# Substitutions in a helical minibinder against bacterial ferritin

The starting design was a 65-residue minibinder whose two helices lay against a largely helical, glutamate-rich surface of a bacterial ferritin.

Target sequence: MAKLSTKMVEELNSQMGRELSAANQYLAMAIHLDERSLKELANFFYTQAEEERGHAMKFLHYVLQANEKPVIPAIPEPISNFESLEQIAEMGLAQEQEVTHCIHELVDLALSEKDHTTNHFLQWFVEEQLEEEATFTELLDVVRQSENLLLVEQYVFRQKPGADSGGE

Starting binder sequence: SEEARRRYLRIRRRFLRARSRIWRRLKELLASGGDDEEEAARLFRLYFAVRAARRAFKRAYYENN

Co-folded model of the target and the binder:
């Protein structure tokens, strides 16, 4: 494997930090929703948090494979108070758009250094970010179409009370 | 291989089209007042199943290519 530049190692470590920050932000969103008994939405964000942690681990393992030392940067405290599901969806989309931008900057660095191995590694994330942005764009569209966010959660994510009187 | 790549992209496109169709139907249902809650719940569960399957398919492809 060709030796990574010092700048590339620094930027890969920074990206690992951004993935961990995203994981913590999605976790904070999941906790908020869980407290409000919006279990399906909470599970969506718990799952998203675990996937972002997995993304961070992919960067960590890549740096190790390159015989360099991963360095975990400072991870900021996530935002834990939210005004609405719309705000949460908007923040998720904005977060994924920023990650996409940073991934594209890493690709540009890899290309400028003729680092074909790193460029190949990054293509997994280029494809992943298309799905991440689409997911939050679609969630935001759904949230904005509803006049009653509690109704959306009640009808789409939870079993209707009394719907199954046959019980156990 | 180039054949494996083409097959991957074809199947990926099918997943993405299925996802887009599901979101479109959800938006239409909610815009009409959302009174068919059984259909809405079914569509949302289908969305997450399609998403999970696509992610598993992607993981398998990149592990072998």
């Amino acid at each position: 494997m060709a030796k990574l530049s010092t700048k590339m190692v620094e930027e890969l470590n920074s990206q690992m930090g951004r993935e961990l920050s995203a994981a913590n932000q999605y976790l904070a969103m999941a906790i908020h929703l869980d407290e409000r008994s919006l279990k399906e939405l909470a599970n969506f964000f718990y799952t998203q948090a675990e996937e972002e942690r997995g993304h961070a681990m992919k960067f960590l393992h890549y740096v190790l494979q390159a015989n360099e030392k991963p360095v975990i940067p400072a991870i900021p405290e996530p935002i834990s108070n939210f005004e609405s599901l719309e705000q949460i969806a908007e923040m998720g989309l904005a977060q994924e758009q920023e990650v996409t931008h940073c991934i594209h900057e890493l690709v540009d660095l890899a290309l400028s250094e003729k680092d074909h191995t790193t460029n190949h590694f990054l293509q997994w994330f280029v494809e992943e970010q298309l799905e991440e942005e689409a997911t939050f764009t679609e969630l935001l569209d759904v949230v904005r179409q509803s006049e009653n966010l509690l109704l959306v959660e009640q009808y789409v994510f939870r079993q209707k009370p009394g719907a199954d009187s046959g019980g156990e | 291989s180039e054949e494996a790549r083409r097959r991957y992209l074809r199947i990926r496109r099918r997943f993405l089209r299925a996802r887009s169709r599901i979101w479109r139907r959800l938006k239409e249902l909610l815009a009409s007042g959302g009174d068919d809650e059984e259909e809405a719940a079914r569509l949302f569960r289908l969305y997450f199943a399609v998403r999970a399957a696509r992610r598993a398919f992607k993981r398998a492809y990149y592990e072998n290519n």

All structures and effects on binding were computed rather than measured, and are at best plausible estimates.

On the binder's first helix, R12, R19 and K27 formed salt bridges with target E127, E138 and D141, respectively. On the second, R51, R54, R55 and K58 paired with target glutamates, while K58 and Y62 rested against target W124. Each design was made from, and compared with, the best one so far, called the baseline. All substitutions were in the binder.

1. R55F replaced a second-helix arginine that formed salt bridges with target E51, E128 and E132. Computed binding was essentially unchanged, and the substitution was not kept. The phenylalanine lay against target T47 and E51. Contacts also shifted elsewhere: binder R12 gained a salt bridge to target E131, for example, while binder R51 lost one to target E51. Gains and losses may have balanced.

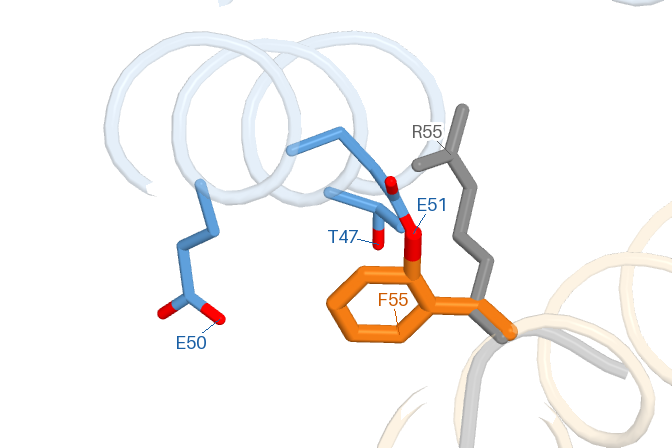
R55F beside target T47, E50 and E51, with the old side chain in gray, the new one in orange and target residues in blue. These views use one predicted model apiece and draw its polar contacts as dashes; the text follows the consensus of the predictions, so the two can differ.

2. R19N/K27R changed the first-helix residues paired with target E138 and D141. The design scored about level with the baseline, which was retained. N19 had no stable partner, although neighboring S20 gained a hydrogen bond to target E138. R27 kept the bridge to target D141 and also reached V142 and Q145, possibly offsetting the loss at position 19.

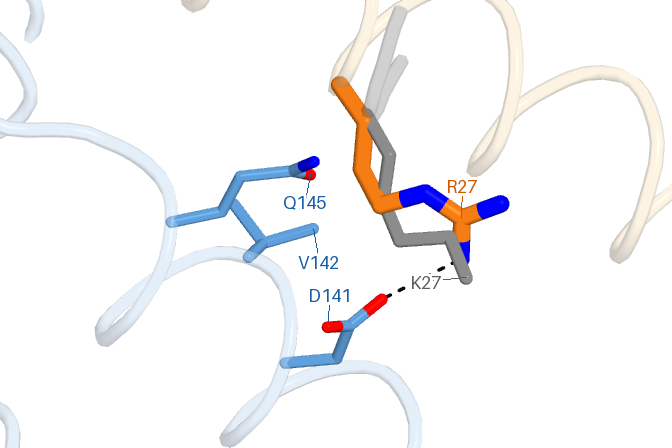
K27R with target D141, V142 and Q145.

3. K58N altered a second-helix lysine that lay against target W124 and E127, hydrogen-bonded to the W124 backbone and paired with E128. Computed binding went down, and lysine was retained. The variant could not be placed reliably on the target. Asparagine, short and neutral, probably lacked both the reach and the charge for this site.

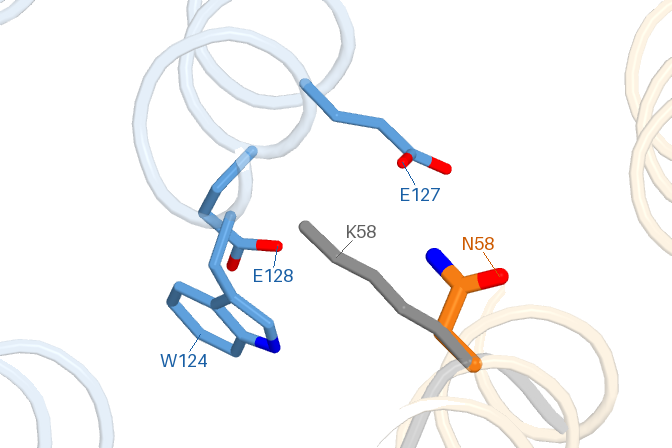
K58N with target W124, E127 and E128.

4. G34K added a side chain in the loop between the helices, where glycine only grazed target Y155. The calculation showed no real preference, and the baseline stood. The lysine found no lasting contact, which may explain why its charge added nothing.

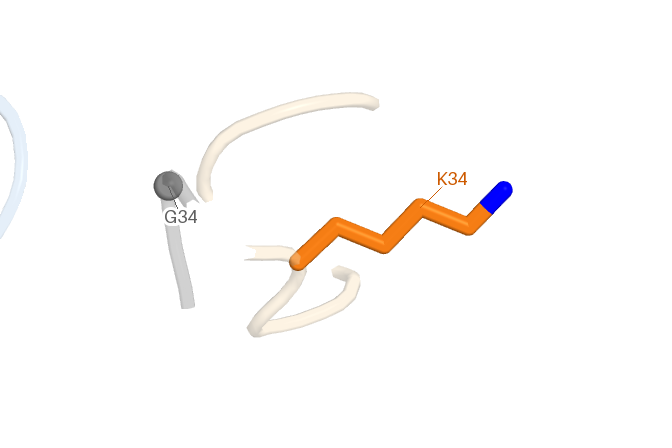
G34K, with no target residue near enough to be drawn.

5. F44D/K58M replaced a second-helix phenylalanine resting on target F157, together with the lysine at target W124, E127 and E128. The pair was disfavored by the calculation and set aside. No dependable binding arrangement emerged. Either the new carboxylate or the loss of the lysine's charge could have been responsible.

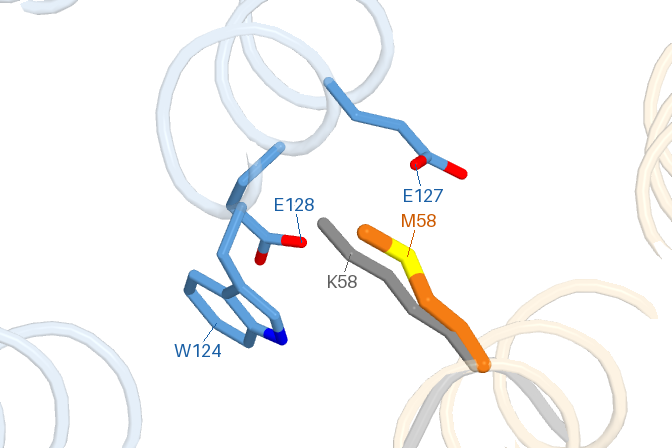
K58M with target W124, E127 and E128.

6. F44V exchanged the ring that contacted target F157 for a smaller hydrophobic group. Computed binding held steady, and the baseline was unchanged. Valine touched target E40 instead, and binder L30 picked up a contact with target L149. An aromatic ring thus appeared dispensable at binder position 44.

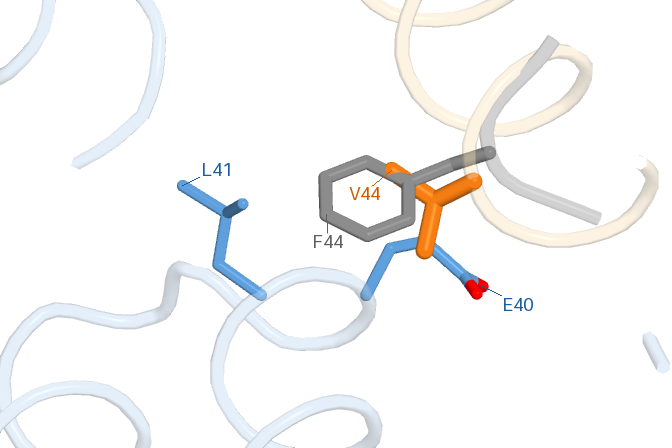
F44V with target E40 and L41.

7. W23Y changed a first-helix tryptophan that hydrogen-bonded to target E138 and lay across E138, L139 and V142. Computed binding went up, and this design became the baseline. Tyrosine preserved the packing against target E138 and V142, and also contacted and hydrogen-bonded to D141. Its smaller ring and terminal hydroxyl may have better matched this partly acidic, partly nonpolar patch.

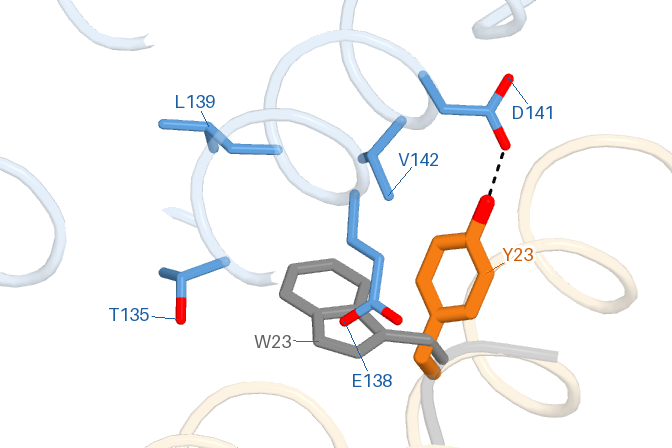
W23Y with target T135, E138, L139, D141 and V142.

8. Y23H/F44E replaced that tyrosine, at target E138, D141 and V142, and binder F44, which now only brushed target E40 and L41. The design was inferior by the score and was dropped. Its position on the target was uncertain. As in design 5, an acid at position 44 may have been repelled by target E40, but neither design tested it alone, and histidine may also have fallen short of target D141.

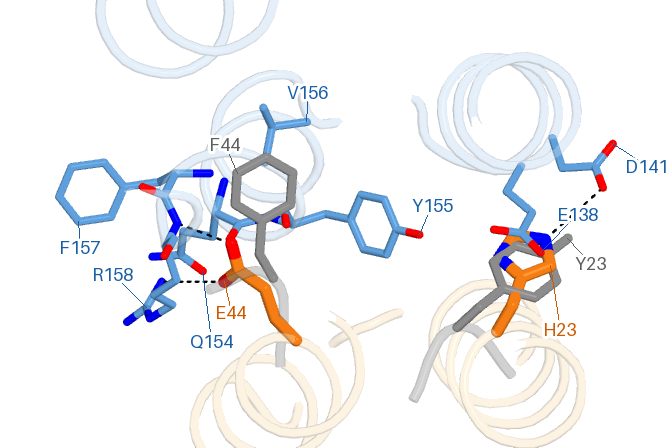
Y23H/F44E with target E138, D141 and Q154 through R158.

9. K58L removed the lysine that paired with target E128 and bonded to the backbone of W124. Computed binding fell sharply, so K58 stayed. No trustworthy complex was predicted. Leucine can pack but offers neither a charge nor a side-chain hydrogen bond, so this result and K58N together suggested that the lysine's ammonium group mattered.

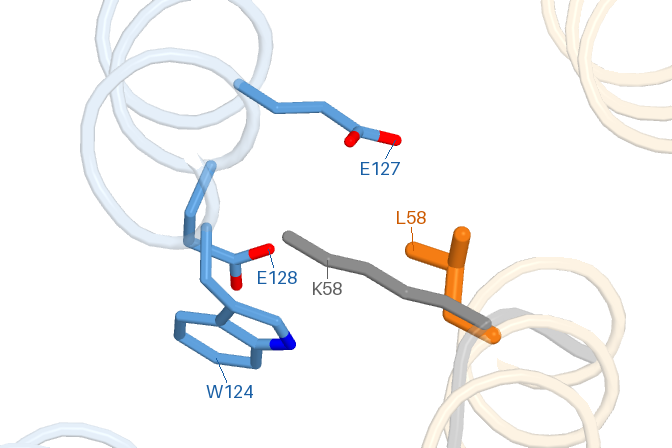
K58L with target W124, E127 and E128.

10. R12E reversed the charge of a first-helix residue that lay against target E127 and formed a salt bridge with it. The calculation disfavored the change, and it was discarded. The binder had no well-defined placement, plausibly because an attraction had become a repulsion near target E127 and E131.

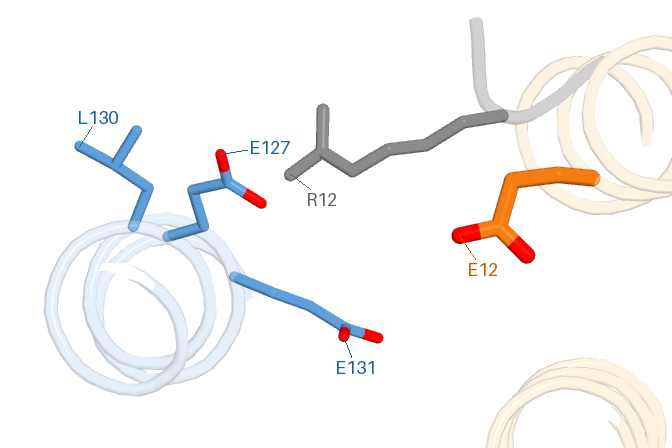
R12E with target E127, L130 and E131.

11. D35V replaced a loop aspartate that had no persistent contact with the target. The score hardly moved, and the baseline was kept. Valine made no stable contact either, suggesting that removing a negative charge away from the interface offered little.

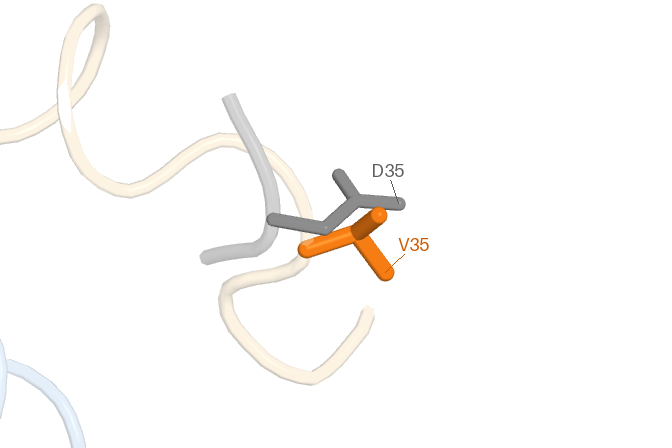
D35V, with no target residue close enough to be shown.

12. L30W enlarged a leucine near the end of the first helix that lightly touched target V142. This design was markedly inferior by the score and was not carried forward. The prediction settled on no reliable arrangement. The bulky indole may have been too large for the space beside target V142.

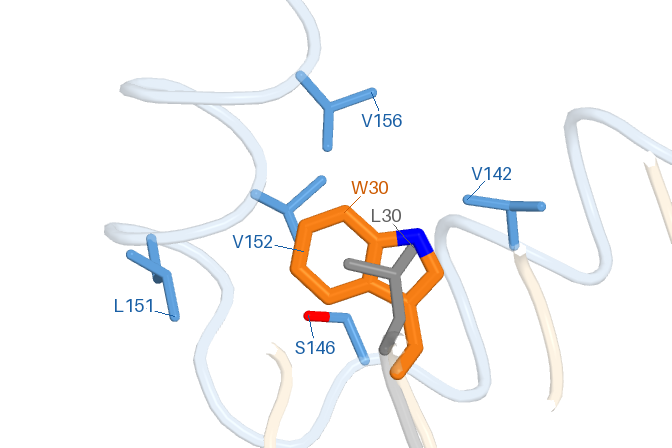
L30W with target V142, S146, L151, V152 and V156.

13. K27R/E37P changed a lysine that paired with target D141 and touched Q145, and a glutamate early in the second helix that rested on target Y155. Computed binding rose substantially, and both substitutions joined Y23 in the baseline. The new residues kept the same partners, so the contacts did not explain the gain. Proline may have stabilized the start of the helix, and arginine may have engaged target D141 with better geometry.

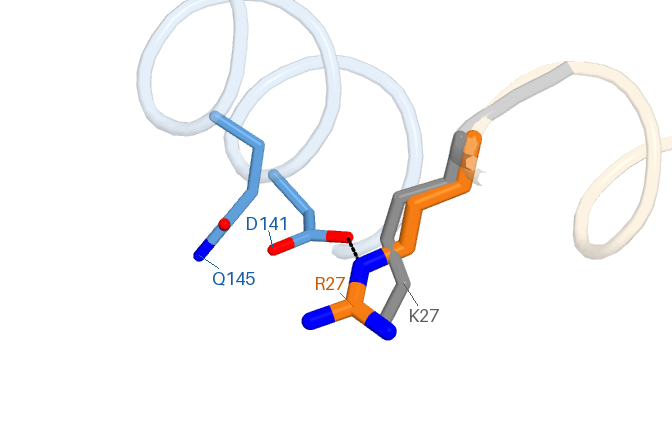
K27R with target D141 and Q145.

14. R27K restored lysine in place of the arginine at target D141 and Q145, leaving P37 intact. Computed binding went down, and R27 was retained. Lysine still bridged to target D141 and hydrogen-bonded to Q145, so lost partners were not the explanation. The reversal showed that arginine contributed in this background. In design 2, its benefit may have been masked by R19N or may have required P37.

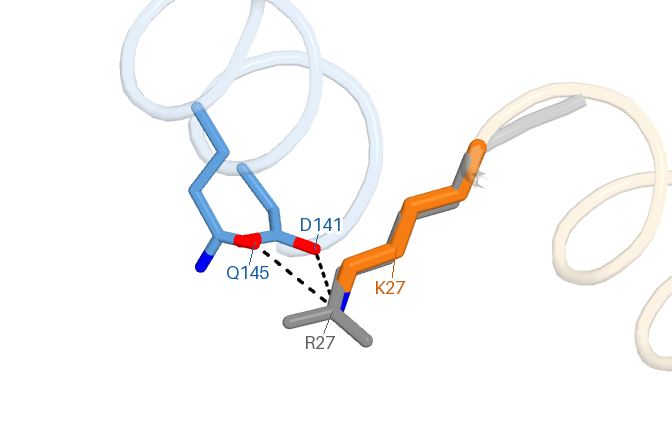
R27K with target D141 and Q145.

15. G33Y replaced a loop glycine in marginal contact with target E147. It was strongly disfavored by the calculation, and glycine was kept. Tyrosine did lie against target E147, so an added contact was no guarantee of improvement. The turn may have needed a backbone conformation that glycine adopts more readily.

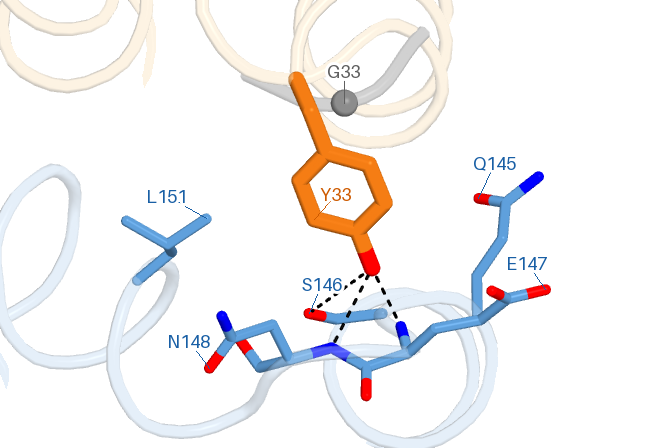
G33Y with target Q145, S146, E147, N148 and L151.

16. L30V shortened the leucine, which now sat loosely beside target V142, S146, E147, V152 and V156. The design was far superior by the score and became the baseline. Valine nestled against target V142, S146 and V152, and its backbone hydrogen-bonded to that of E147. Elsewhere, target E131 gained a salt bridge with binder R12 and lost those with binder R19 and R51. The smaller side chain probably let the helix end approach more closely, consistent with the opposite result for tryptophan.

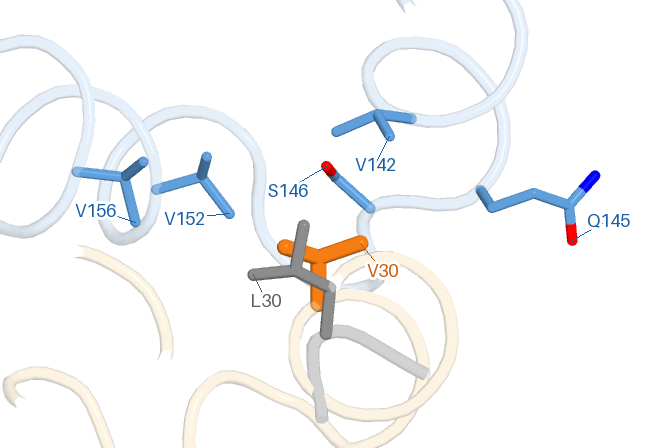
L30V with target V142, Q145, S146, V152 and V156.

The best design overall was design 16, carrying W23Y/K27R/L30V/E37P. Its computed binding was far above that of the starting design, and its interface was predicted with confidence.

Final binder sequence: SEEARRRYLRIRRRFLRARSRIYRRLRELVASGGDDPEEAARLFRLYFAVRAARRAFKRAYYENN

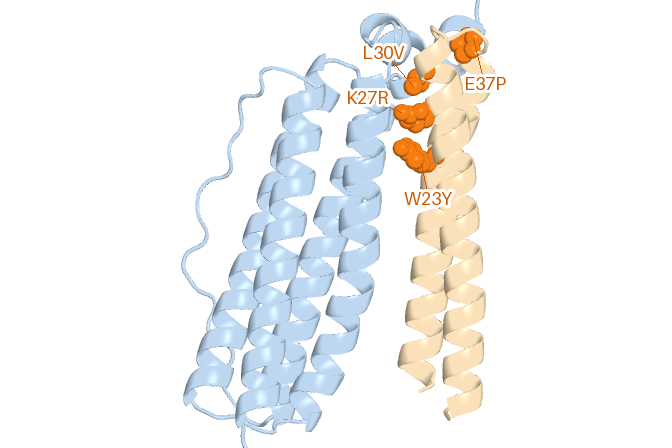
The final complex, with the target in pale blue, the binder in pale orange and side chains that differ from the start as orange spheres.

Overall, the predictions favored a binder that met this acidic surface with long, positively charged side chains. The evidence was clearest for binder K58, at target W124 and E128, and binder R12, at target E127 and E131. Binder R5, R19, R51, R54 and R55 extended the charged network, although position 55 tolerated phenylalanine. Binder Y8, Y47, F48 and Y62 added packing or hydrogen bonds but were never varied.

The predicted gains arose along target residues 138 to 155. There the calculation favored tyrosine at binder position 23 and arginine at 27, both engaging target D141, and a compact valine at 30 against target V142 and V152. Proline at binder position 37, beside target Y155, was favored in combination with R27. Position 44 accepted either phenylalanine or valine. The predictions argued against a neutral residue at 58, an acid at 12, a bulky ring at 30 or in place of loop G33, and, less certainly, an acid at 44.